Nanobody variants against a HIRAN domain-containing protein

The target was a HIRAN domain-containing protein from Micrococcaceae, and the chain used may be only one domain of it. HIRAN domains are best known from the human DNA-repair protein HLTF, where the domain binds DNA ends.

Target sequence: MKSYRAGYVSAESAKEHLVPGPDGRPPLRLVSSNNGLDLALPSGQLVDYKTLALRHFSIFAFRVVGTGYYDDEDKPRRFRNGQRLGILREPGNEYDPNAVALTAGRPAAKIGYVNKQRAKWVAEMLDSGQELSAIVIQTKSSPRALITTPEMLEYLQRD

The site was mostly helical. One helix supplied L52, A53, R55, H56 and F57, and another supplied Q117, R118, K120, W121 and E124. K15 and E16 lay on a further helix, P20 in a loop and F60 on a strand. The surface therefore mixed greasy and aromatic patches with many positive charges.

The binder was a nanobody, numbered sequentially along the chain shown.

Starting sequence: QVQLVESGGGSVQAGGSLRLSCAASGSIDGISDVGWYRQAPGKQRELVAAIFSEGMTLYADFVKGRFTISRDNAKNTVYLQMNSLKPEDTAVYYCKAFQDYEDSEDFFRSYWGQGTQVTVSS

This is the structural model for those sequences.
């Protein structure tokens, strides 16, 4: 992000703020904001999801793609921030062997996919046996989700 | 693919020093940031230090000032110099490397090494 965004640390300085504490966890919490859910430092400043250091803590954001294809024409799906998403690996997908589908609802129904740019890495983590959890973080225009380990998600959602 | 091999672990008395190495081999084009992690018995694996392709570093609070991460791009090797070692530094140390495709942080893989044991006696 090159332009000024109020409340966010700069991309260059963000690494300086992400000093792991005694438990090895970054000093971050999920908070509500005008854009949905953001990562906040103890100071209240926000950390952009594209910050490179986040991947050392297994914290990733991605666009949920293909959502219009799975919408019911009479009842368009509405995403809410904090909504848990199911994760379904599709190694036999005819369009992309790295495809990772996302599900929601009861019974679980496919609602979209992890965007192609992120899908390869997520597929590799899932295929290696890593358990992952996903939640919706942004609902305006194009939905975005955060994916991380279950333990990190519980930590980020702490009071 | 990429293979990471840690070395330089061993036993040392408290106050001593060790230098860990993480050598990358294979299809290493696009290797970017590298982190050192450690796992003590009964504990979760935790970040110790990371070095980014532009040379910036990140250190966990518990090791800042005692450890230094560095990189030799000609040897495709990342080092962790560990000084003033304490018994609580006893753990298996792992390196993790990220590999970016097309110089994009959005397209990457990651790799773990096998780990190297560090034991610090009082």
């Amino acid at each position: 992000m090159k332009s000024y965004r109020a409340g966010y640390v700069s991309a260059e300085s963000a690494k300086e703020h992400l000093v792991p504490g005694p438990d090895g966890r970054p000093p971050l919490r999920l908070v509500s904001s005008n854009n949905g859910l953001d990562l906040a430092l103890p100071s209240g400043q926000l950390v952009d999801y594209k910050t490179l250091a986040l991947r050392h803590f297994s914290i990733f954001a991605f666009r949920v793609v293909g959502t219009g294809y799975y919408d019911d024409e009479d009842k368009p799906r509405r995403f809410r921030n904090g909504q848990r998403l199911g994760i379904l690996r599709e190694p036999g997908n005819e369009y992309d062997p790295n495809a990772v589908a996302l599900t929601a609802g009861r019974p679980a129904a496919k609602i979209g996919y992890v965007n192609k740019q992120r899908a390869k890495w997520v597929a590799e983590m899932l295929d290696s046996g890593q358990e992952l959890s996903a939640i919706v973080i942004q609902t305006k225009s194009s939905p975005r989700a955060l994916i991380t380990t279950p333990e990190m998600l519980e930590y980020l959602q702490r009071d | 693919q990429v293979q990471l091999v840690e070395s330089g672990g061993g036993s040392v008395q408290a106050g001593g020093s060790l230098r860990l190495s993480c050598a990358a081999s294979g299809s290493i084009d696009g290797i970017s940031d590298v982190g050192w992690y450690r796992q003590a018995p009964g504990k979760q694996r935790e970040l110790v230090a990371a070095i980014f392709s532009e040379g910036m570093t990140l250190y966990a609070d518990f090791v800042k000032g005692r450890f230094t991460i560095s990189r030799d791009n000609a040897k495709n090797t990342v080092y962790l110099q560990m000084n003033s070692l304490k018994p609580e530094d006893t753990a298996v140390y792992y390196c993790k490397a990220f590999q970016d495709y097309e110089d994009s942080e959005d397209f990457f893989r990651s790799y773990w090494g096998q780990g190297t044991q560090v034991t610090v006696s009082s």

In the starting model, binder D33 in CDR1 paired with target R55 and hydrogen-bonded to H56. In CDR2, F52 rested against K15, L52, A53 and H56, while E54 paired with K15. In CDR3, F98 and F108 covered aromatic and arginine surface, D106 paired with R118, and R109 paired with E124. Every structure and every effect on binding described here is a computed estimate, probably a reasonable one, but none was measured. Each variant was compared with the reference, meaning the best design so far.

The first variant carried S32M, G35A, Y59F and F107L, and was predicted to be strongly damaging, so the reference stayed unchanged. In the reference, F107 lay against target Q117, while S32, G35 and Y59 made only slight contacts. The variant could not be placed reliably, so its new contacts are unknown. Added bulk at G35 may have contributed, but the group does not isolate it.

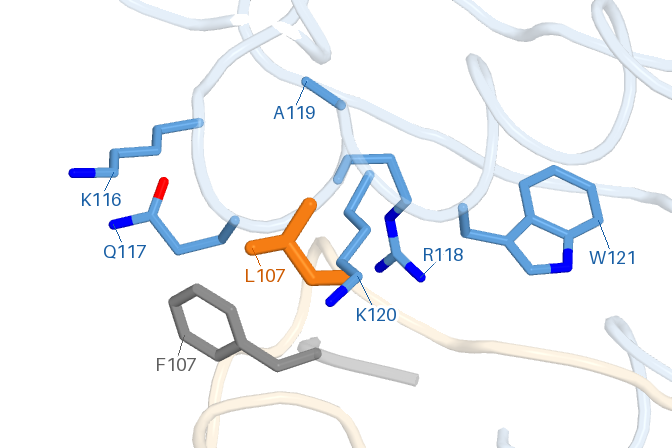
F107L laid onto the reference pose, near target K116, Q117 and W121; old side chain gray, new one orange, target residues blue. These views use one predicted model apiece and draw its polar contacts as dashes; the text goes by what most predictions agree on, which may be fewer bonds.

The replacements Y59F, F98H, F108N and S110I came next, and together they were expected to be strongly damaging. The reference was kept. F98 had covered target R55 and H56, F108 had covered R55, F60 and W121, and S110 had hydrogen-bonded to W121. No dependable new pose was available. Polar asparagine in place of greasy F108 was probably a poor exchange beside F60 and W121.

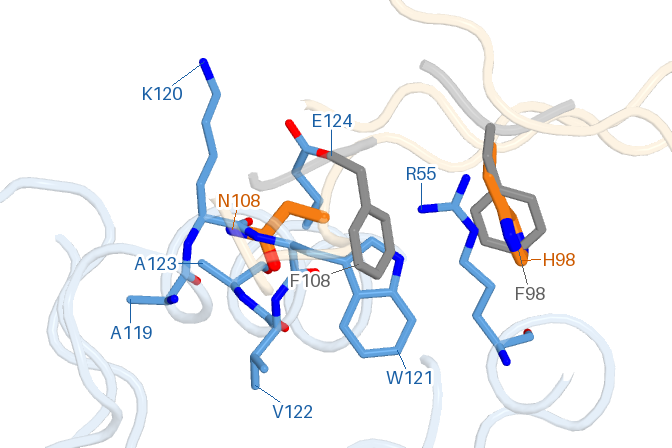
F108N and F98H laid onto the reference pose, with target R55, K120, W121 and E124.

F107N and S110N formed a smaller variant, predicted to be plainly damaging rather than severely so. It was not carried forward. F107 had rested on target Q117 and S110 had hydrogen-bonded to W121; what the two asparagines did instead was unclear. One possible reason is the loss of greasy surface at position 107.

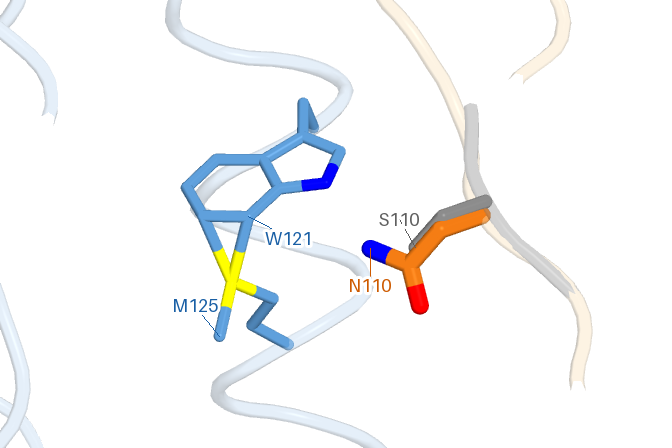
S110N laid onto the reference pose, with target W121 and M125.

With E54M, Y101F, F107M and R109L, the modelled effect was again strongly damaging, and the reference did not change. E54 had paired with target K15, and R109 with E124, although R109 also sat close to the like charge of K120. Y101 had no steady contact. Both E54M and R109L removed a charge that had an opposite partner, which probably weakened the predicted interface.

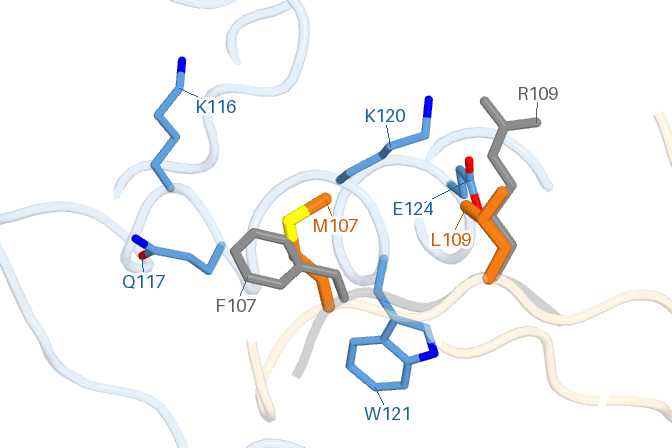
R109L and F107M, with target K116, Q117, K120, W121 and E124.

G35V, F98T, D100S and R109F were then combined, and the variant was predicted to be strongly damaging; it was dropped. F98 had lain on target R55 and H56, D100 had paired with R55, and R109 with E124. The new arrangement could not be trusted. Phenylalanine cannot replace the positive charge of R109 opposite E124, a likely part of the loss.

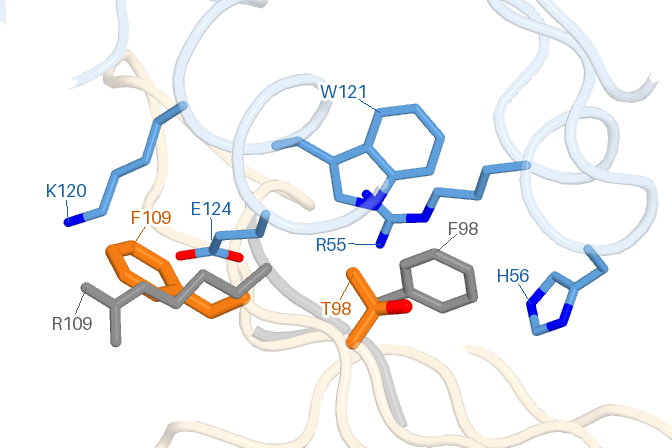
F98T and R109F laid onto the reference pose, with target R55, H56, K120, W121 and E124.

The pair A50Q and F107S was judged strongly damaging, leaving the reference in place. A50, a small CDR2 residue, had sat against target H56, and F107 against Q117. Glutamine is much larger than alanine, so crowding near H56 is a reasonable suspicion, though F107S changed at the same time.

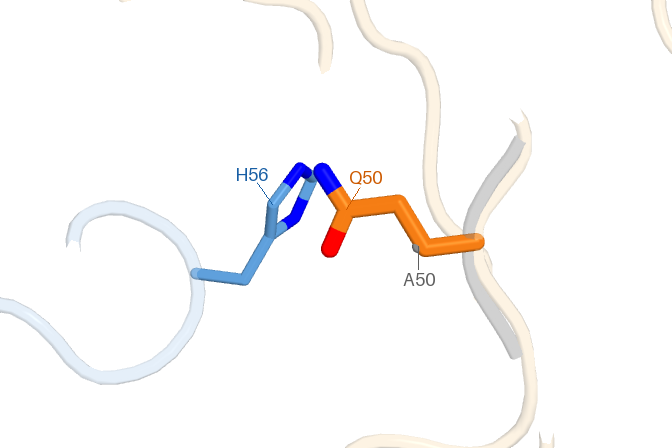
A50Q laid onto the reference pose, with target H56.

D33W and D106W were predicted to be strongly damaging, and the reference stood. D33 had paired with target R55, hydrogen-bonded to H56 and touched L52, while D106 had paired with R118. Tryptophan carries no charge, so both arginines probably lost their acidic partners.

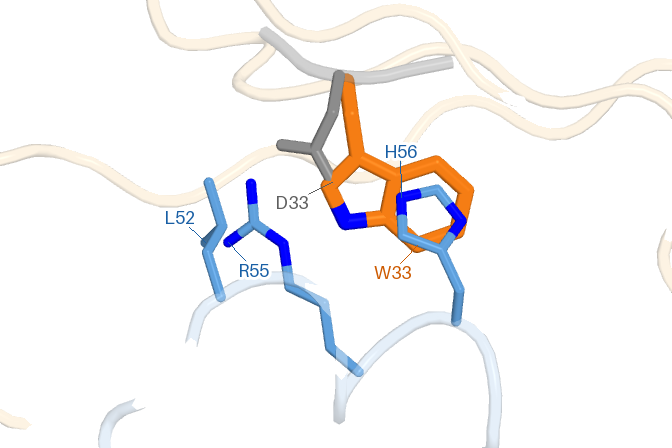
D33W laid onto the reference pose, with target L52, R55 and H56.

The next variant joined F52L, M56N, F98Q and F107H, with a strongly damaging computed outcome. It was not adopted. F52 had filled a patch formed by target K15, L52, A53 and H56; M56 had lain on E16, F98 on R55 and H56, and F107 on Q117. Polar glutamine was probably a weak substitute for the greasy ring of F98, but the other changes cannot be separated from it.

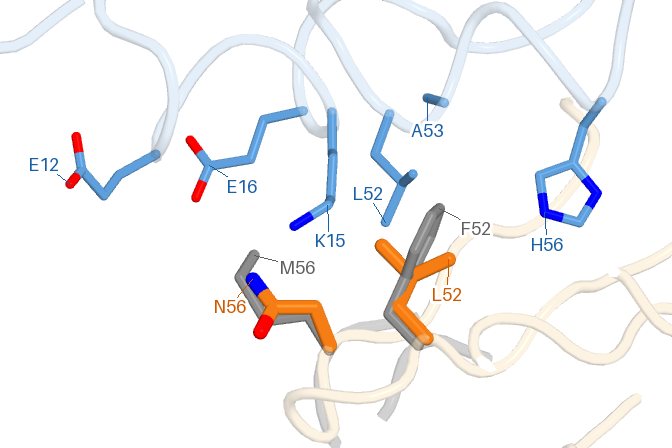
F52L and M56N laid onto the reference pose, with target K15, E16, L52, A53 and H56.

D33A and D106S returned to the two acidic positions with small side chains, and the prediction was again strongly damaging. The reference was retained. The same pairings, D33 with target R55 and D106 with R118, were at stake. Because these replacements were small, lost charge explains the result more readily than crowding does.

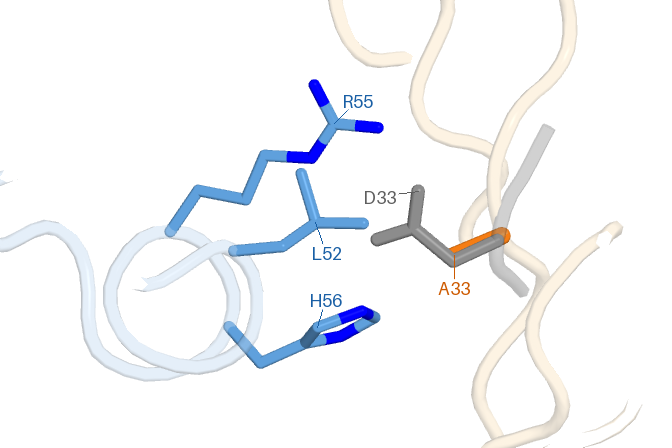
D33A laid onto the reference pose, with target L52, R55 and H56.

A50H and F107Q made a variant expected to be strongly damaging, so nothing was carried forward. A50 had touched target H56 and F107 had touched Q117. Histidine is far bulkier than alanine, and may have lacked room against H56.

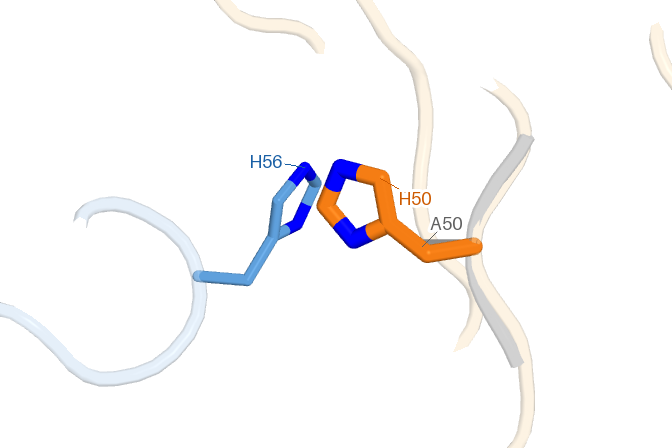
A50H laid onto the reference pose, with target H56.

F52Y and D100Q were predicted to be damaging, though less severely than most earlier groups, and the reference remained. F52 had rested on target K15, L52, A53 and H56, and D100 had paired with R55. Tyrosine keeps the ring but adds a polar hydroxyl, which may have suited this packed patch poorly; the lost charge at position 100 is an alternative.

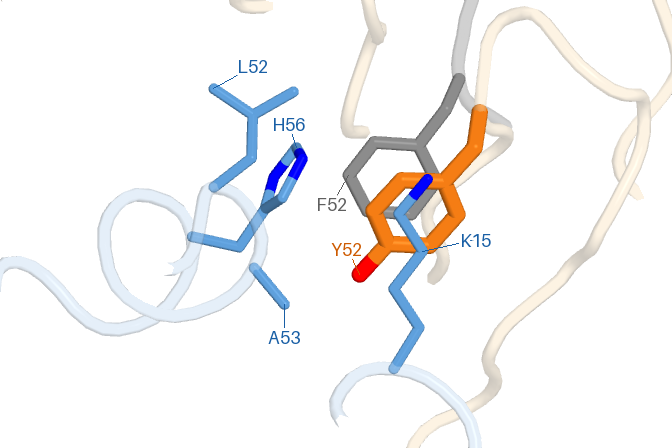
F52Y, with target K15, L52, A53 and H56.

G35D, F98Y, E105T and F108Y together were modelled as strongly damaging, and the variant was set aside. F98 had covered target R55 and H56, F108 had covered R55, F60 and W121, and E105 and G35 had made only light contacts. The hydroxyls added to two packed phenylalanines may have been unwelcome, but no single change can be blamed.

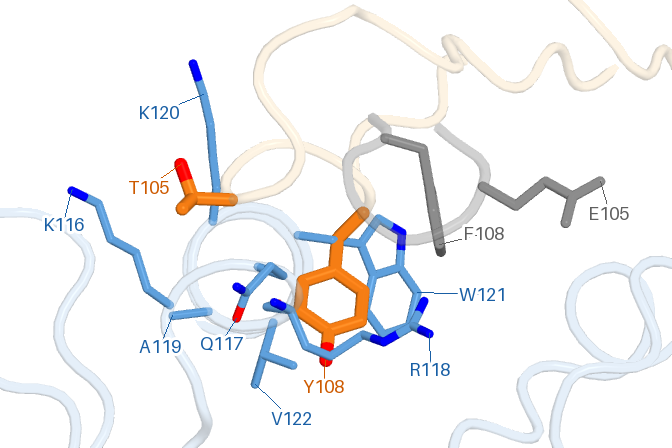
F108Y and E105T laid onto the reference pose, with target R118, K120 and W121.

F52W, F98M, Y101W and F108Y were also predicted to be strongly damaging, and the reference was unchanged. Three of the four positions had packed against the target: F52 around L52 and H56, F98 on R55 and H56, and F108 on F60 and W121. Altering the size or polarity of all three phenylalanines at once probably upset their fit.

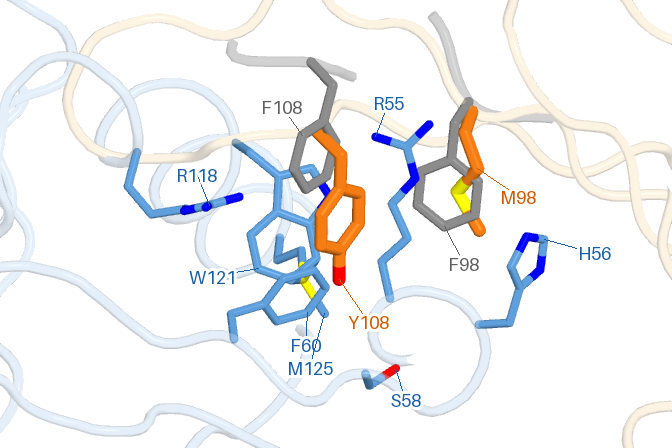
F108Y and F98M laid onto the reference pose, with target R55, H56, F60 and W121.

S53P and M56S, both in CDR2, were predicted to be strongly advantageous, and this variant became the reference. S53 had no steady contact, while P53 lightly touched target L52. M56 had lain on E16, and S56 instead brushed K15. Elsewhere, binder L47 gained contact with H56, and L58 with L18 and F57. Those greasy contacts may account for the gain, since the edited residues themselves touched little; the pair was not separated.

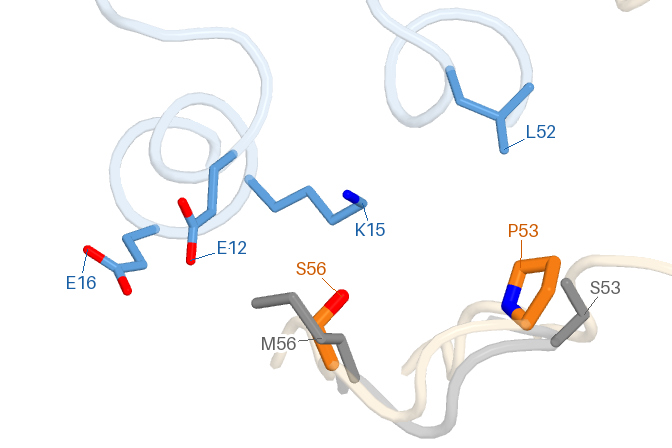
M56S and S53P, with target E12, K15, E16 and L52.

Against this new reference, D33N, G35H, F52T and S110L were predicted to be strongly damaging, and they were not kept. D33 still paired with target R55, F52 still covered K15, L52, A53 and H56, and S110 now touched W121 only lightly. Asparagine is close to aspartate in size but uncharged, so the lost attraction to R55 is a likely contributor.

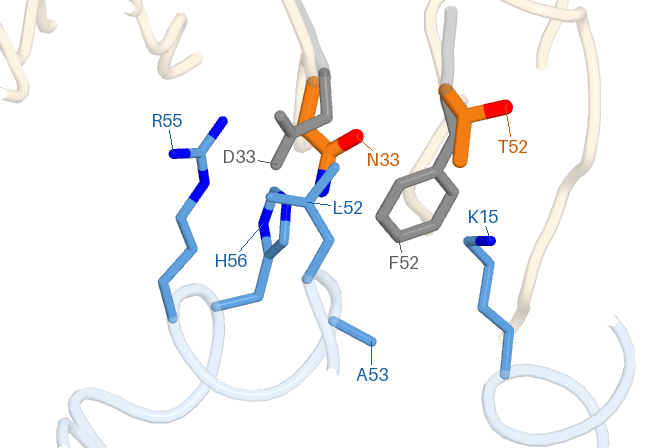
D33N and F52T laid onto the reference pose, with target K15, L52, A53, R55 and H56.

F52G and F108G gave another variant predicted to be strongly damaging, and the reference was held. F52 had filled its patch around target L52 and H56, and F108 had lain on F60, R118 and W121. Glycine has no side chain to cover either surface, which probably left both exposed.

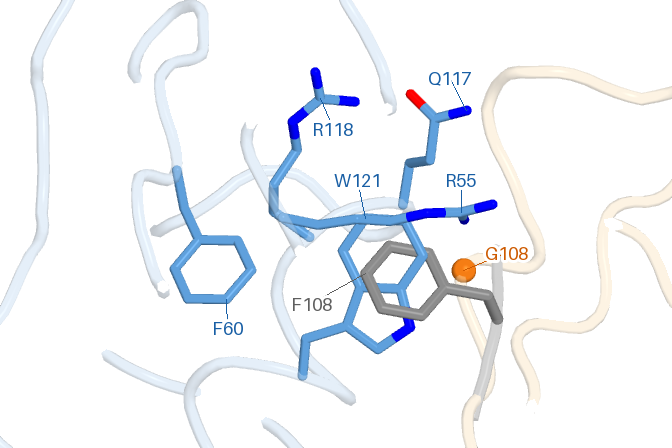
F108G, with target R55, F60, Q117, R118 and W121.

D100A, Y101L, D106E and F107M, all in CDR3, were predicted to be advantageous, and the variant became the reference. A100 lost the pairing with target R55, but binder E105 took up a salt bridge there. L101 gained contact with K120, and M107 reached K116 as well as Q117. E106 still touched Q117, with a backbone hydrogen bond to R118 in place of D106's salt bridge, while E105 lost its own backbone bond to R118. E105 replacing D100 as R55's partner may explain why losing D100 was tolerated.

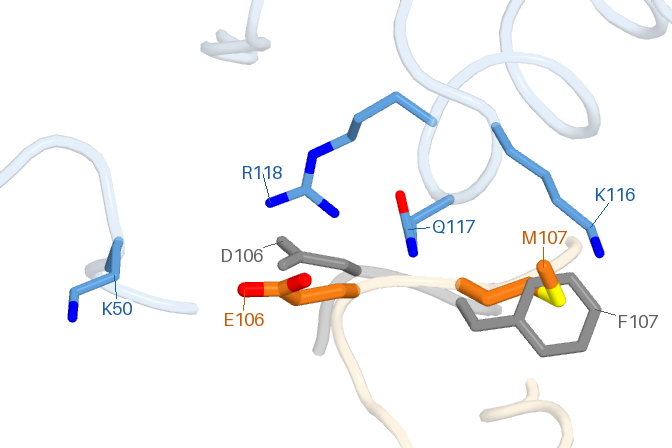
D106E and F107M, with target K50, K116, Q117 and R118.

F52E, L101K, F108W and R109H were predicted to be strongly damaging, so the reference was not replaced. F52 had covered target K15, L52, A53 and H56, L101 had touched K120, F108 had lain on F60 and W121, and R109 had paired with E124. Lysine at position 101 would put like charge near K120, one plausible cause among several.

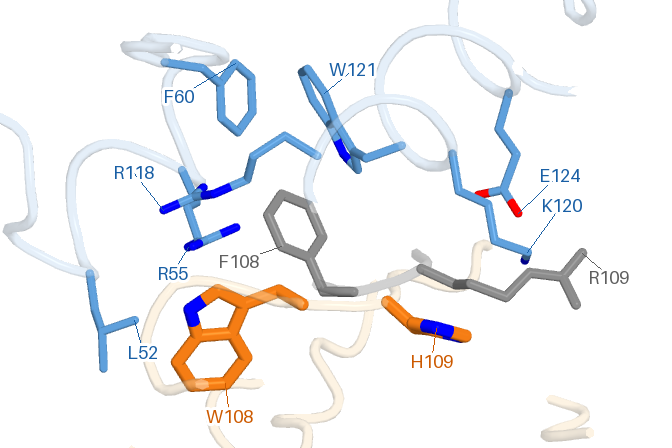
F108W and R109H, with target R55, F60, K120, W121 and E124.

The best design therefore combined S53P, M56S, D100A, Y101L, D106E and F107M. It was predicted to bind far better than the start, with moderate confidence in its interface.

Final sequence: QVQLVESGGGSVQAGGSLRLSCAASGSIDGISDVGWYRQAPGKQRELVAAIFPEGSTLYADFVKGRFTISRDNAKNTVYLQMNSLKPEDTAVYYCKAFQALEDSEEMFRSYWGQGTQVTVSS

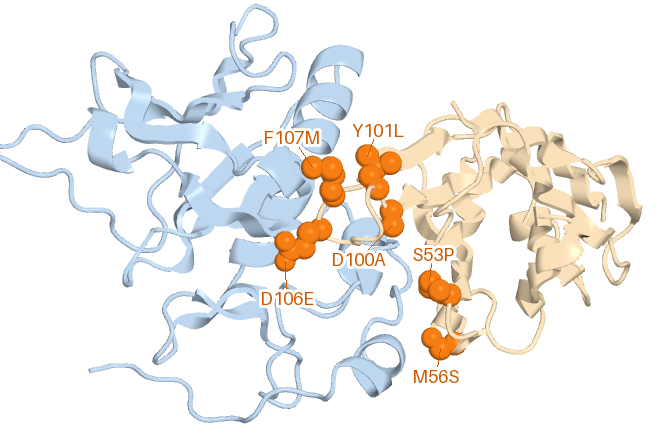
The whole final complex, target pale blue and binder pale orange, with the side chains that differ from the start as orange spheres.

Taken together, the predictions favor a binder that sets acids against this target's arginines and greasy rings against its packed patches. Position 33 favors aspartate facing R55 and H56, as every uncharged replacement there fell in a damaging group. Position 106 favors an acid near R118, and E105 can serve R55 when D100 is gone. R109 is best kept opposite E124, and E54 opposite K15, although E54 was tested only once. Phenylalanine is favored at 52, 98 and 108; polar, smaller and larger replacements all appeared in damaging variants, but always alongside other changes. Positions 35 and 50 seem to favor staying small. Position 107 accepts methionine in the right company, while its polar replacements all fell in damaging groups. Leucine suits position 101, where lysine is a doubtful choice beside K120. Proline at 53 with serine at 56 is favored as a pair. The main things to avoid are removing paired charges, placing polar groups in the phenylalanine patches and adding bulk near H56.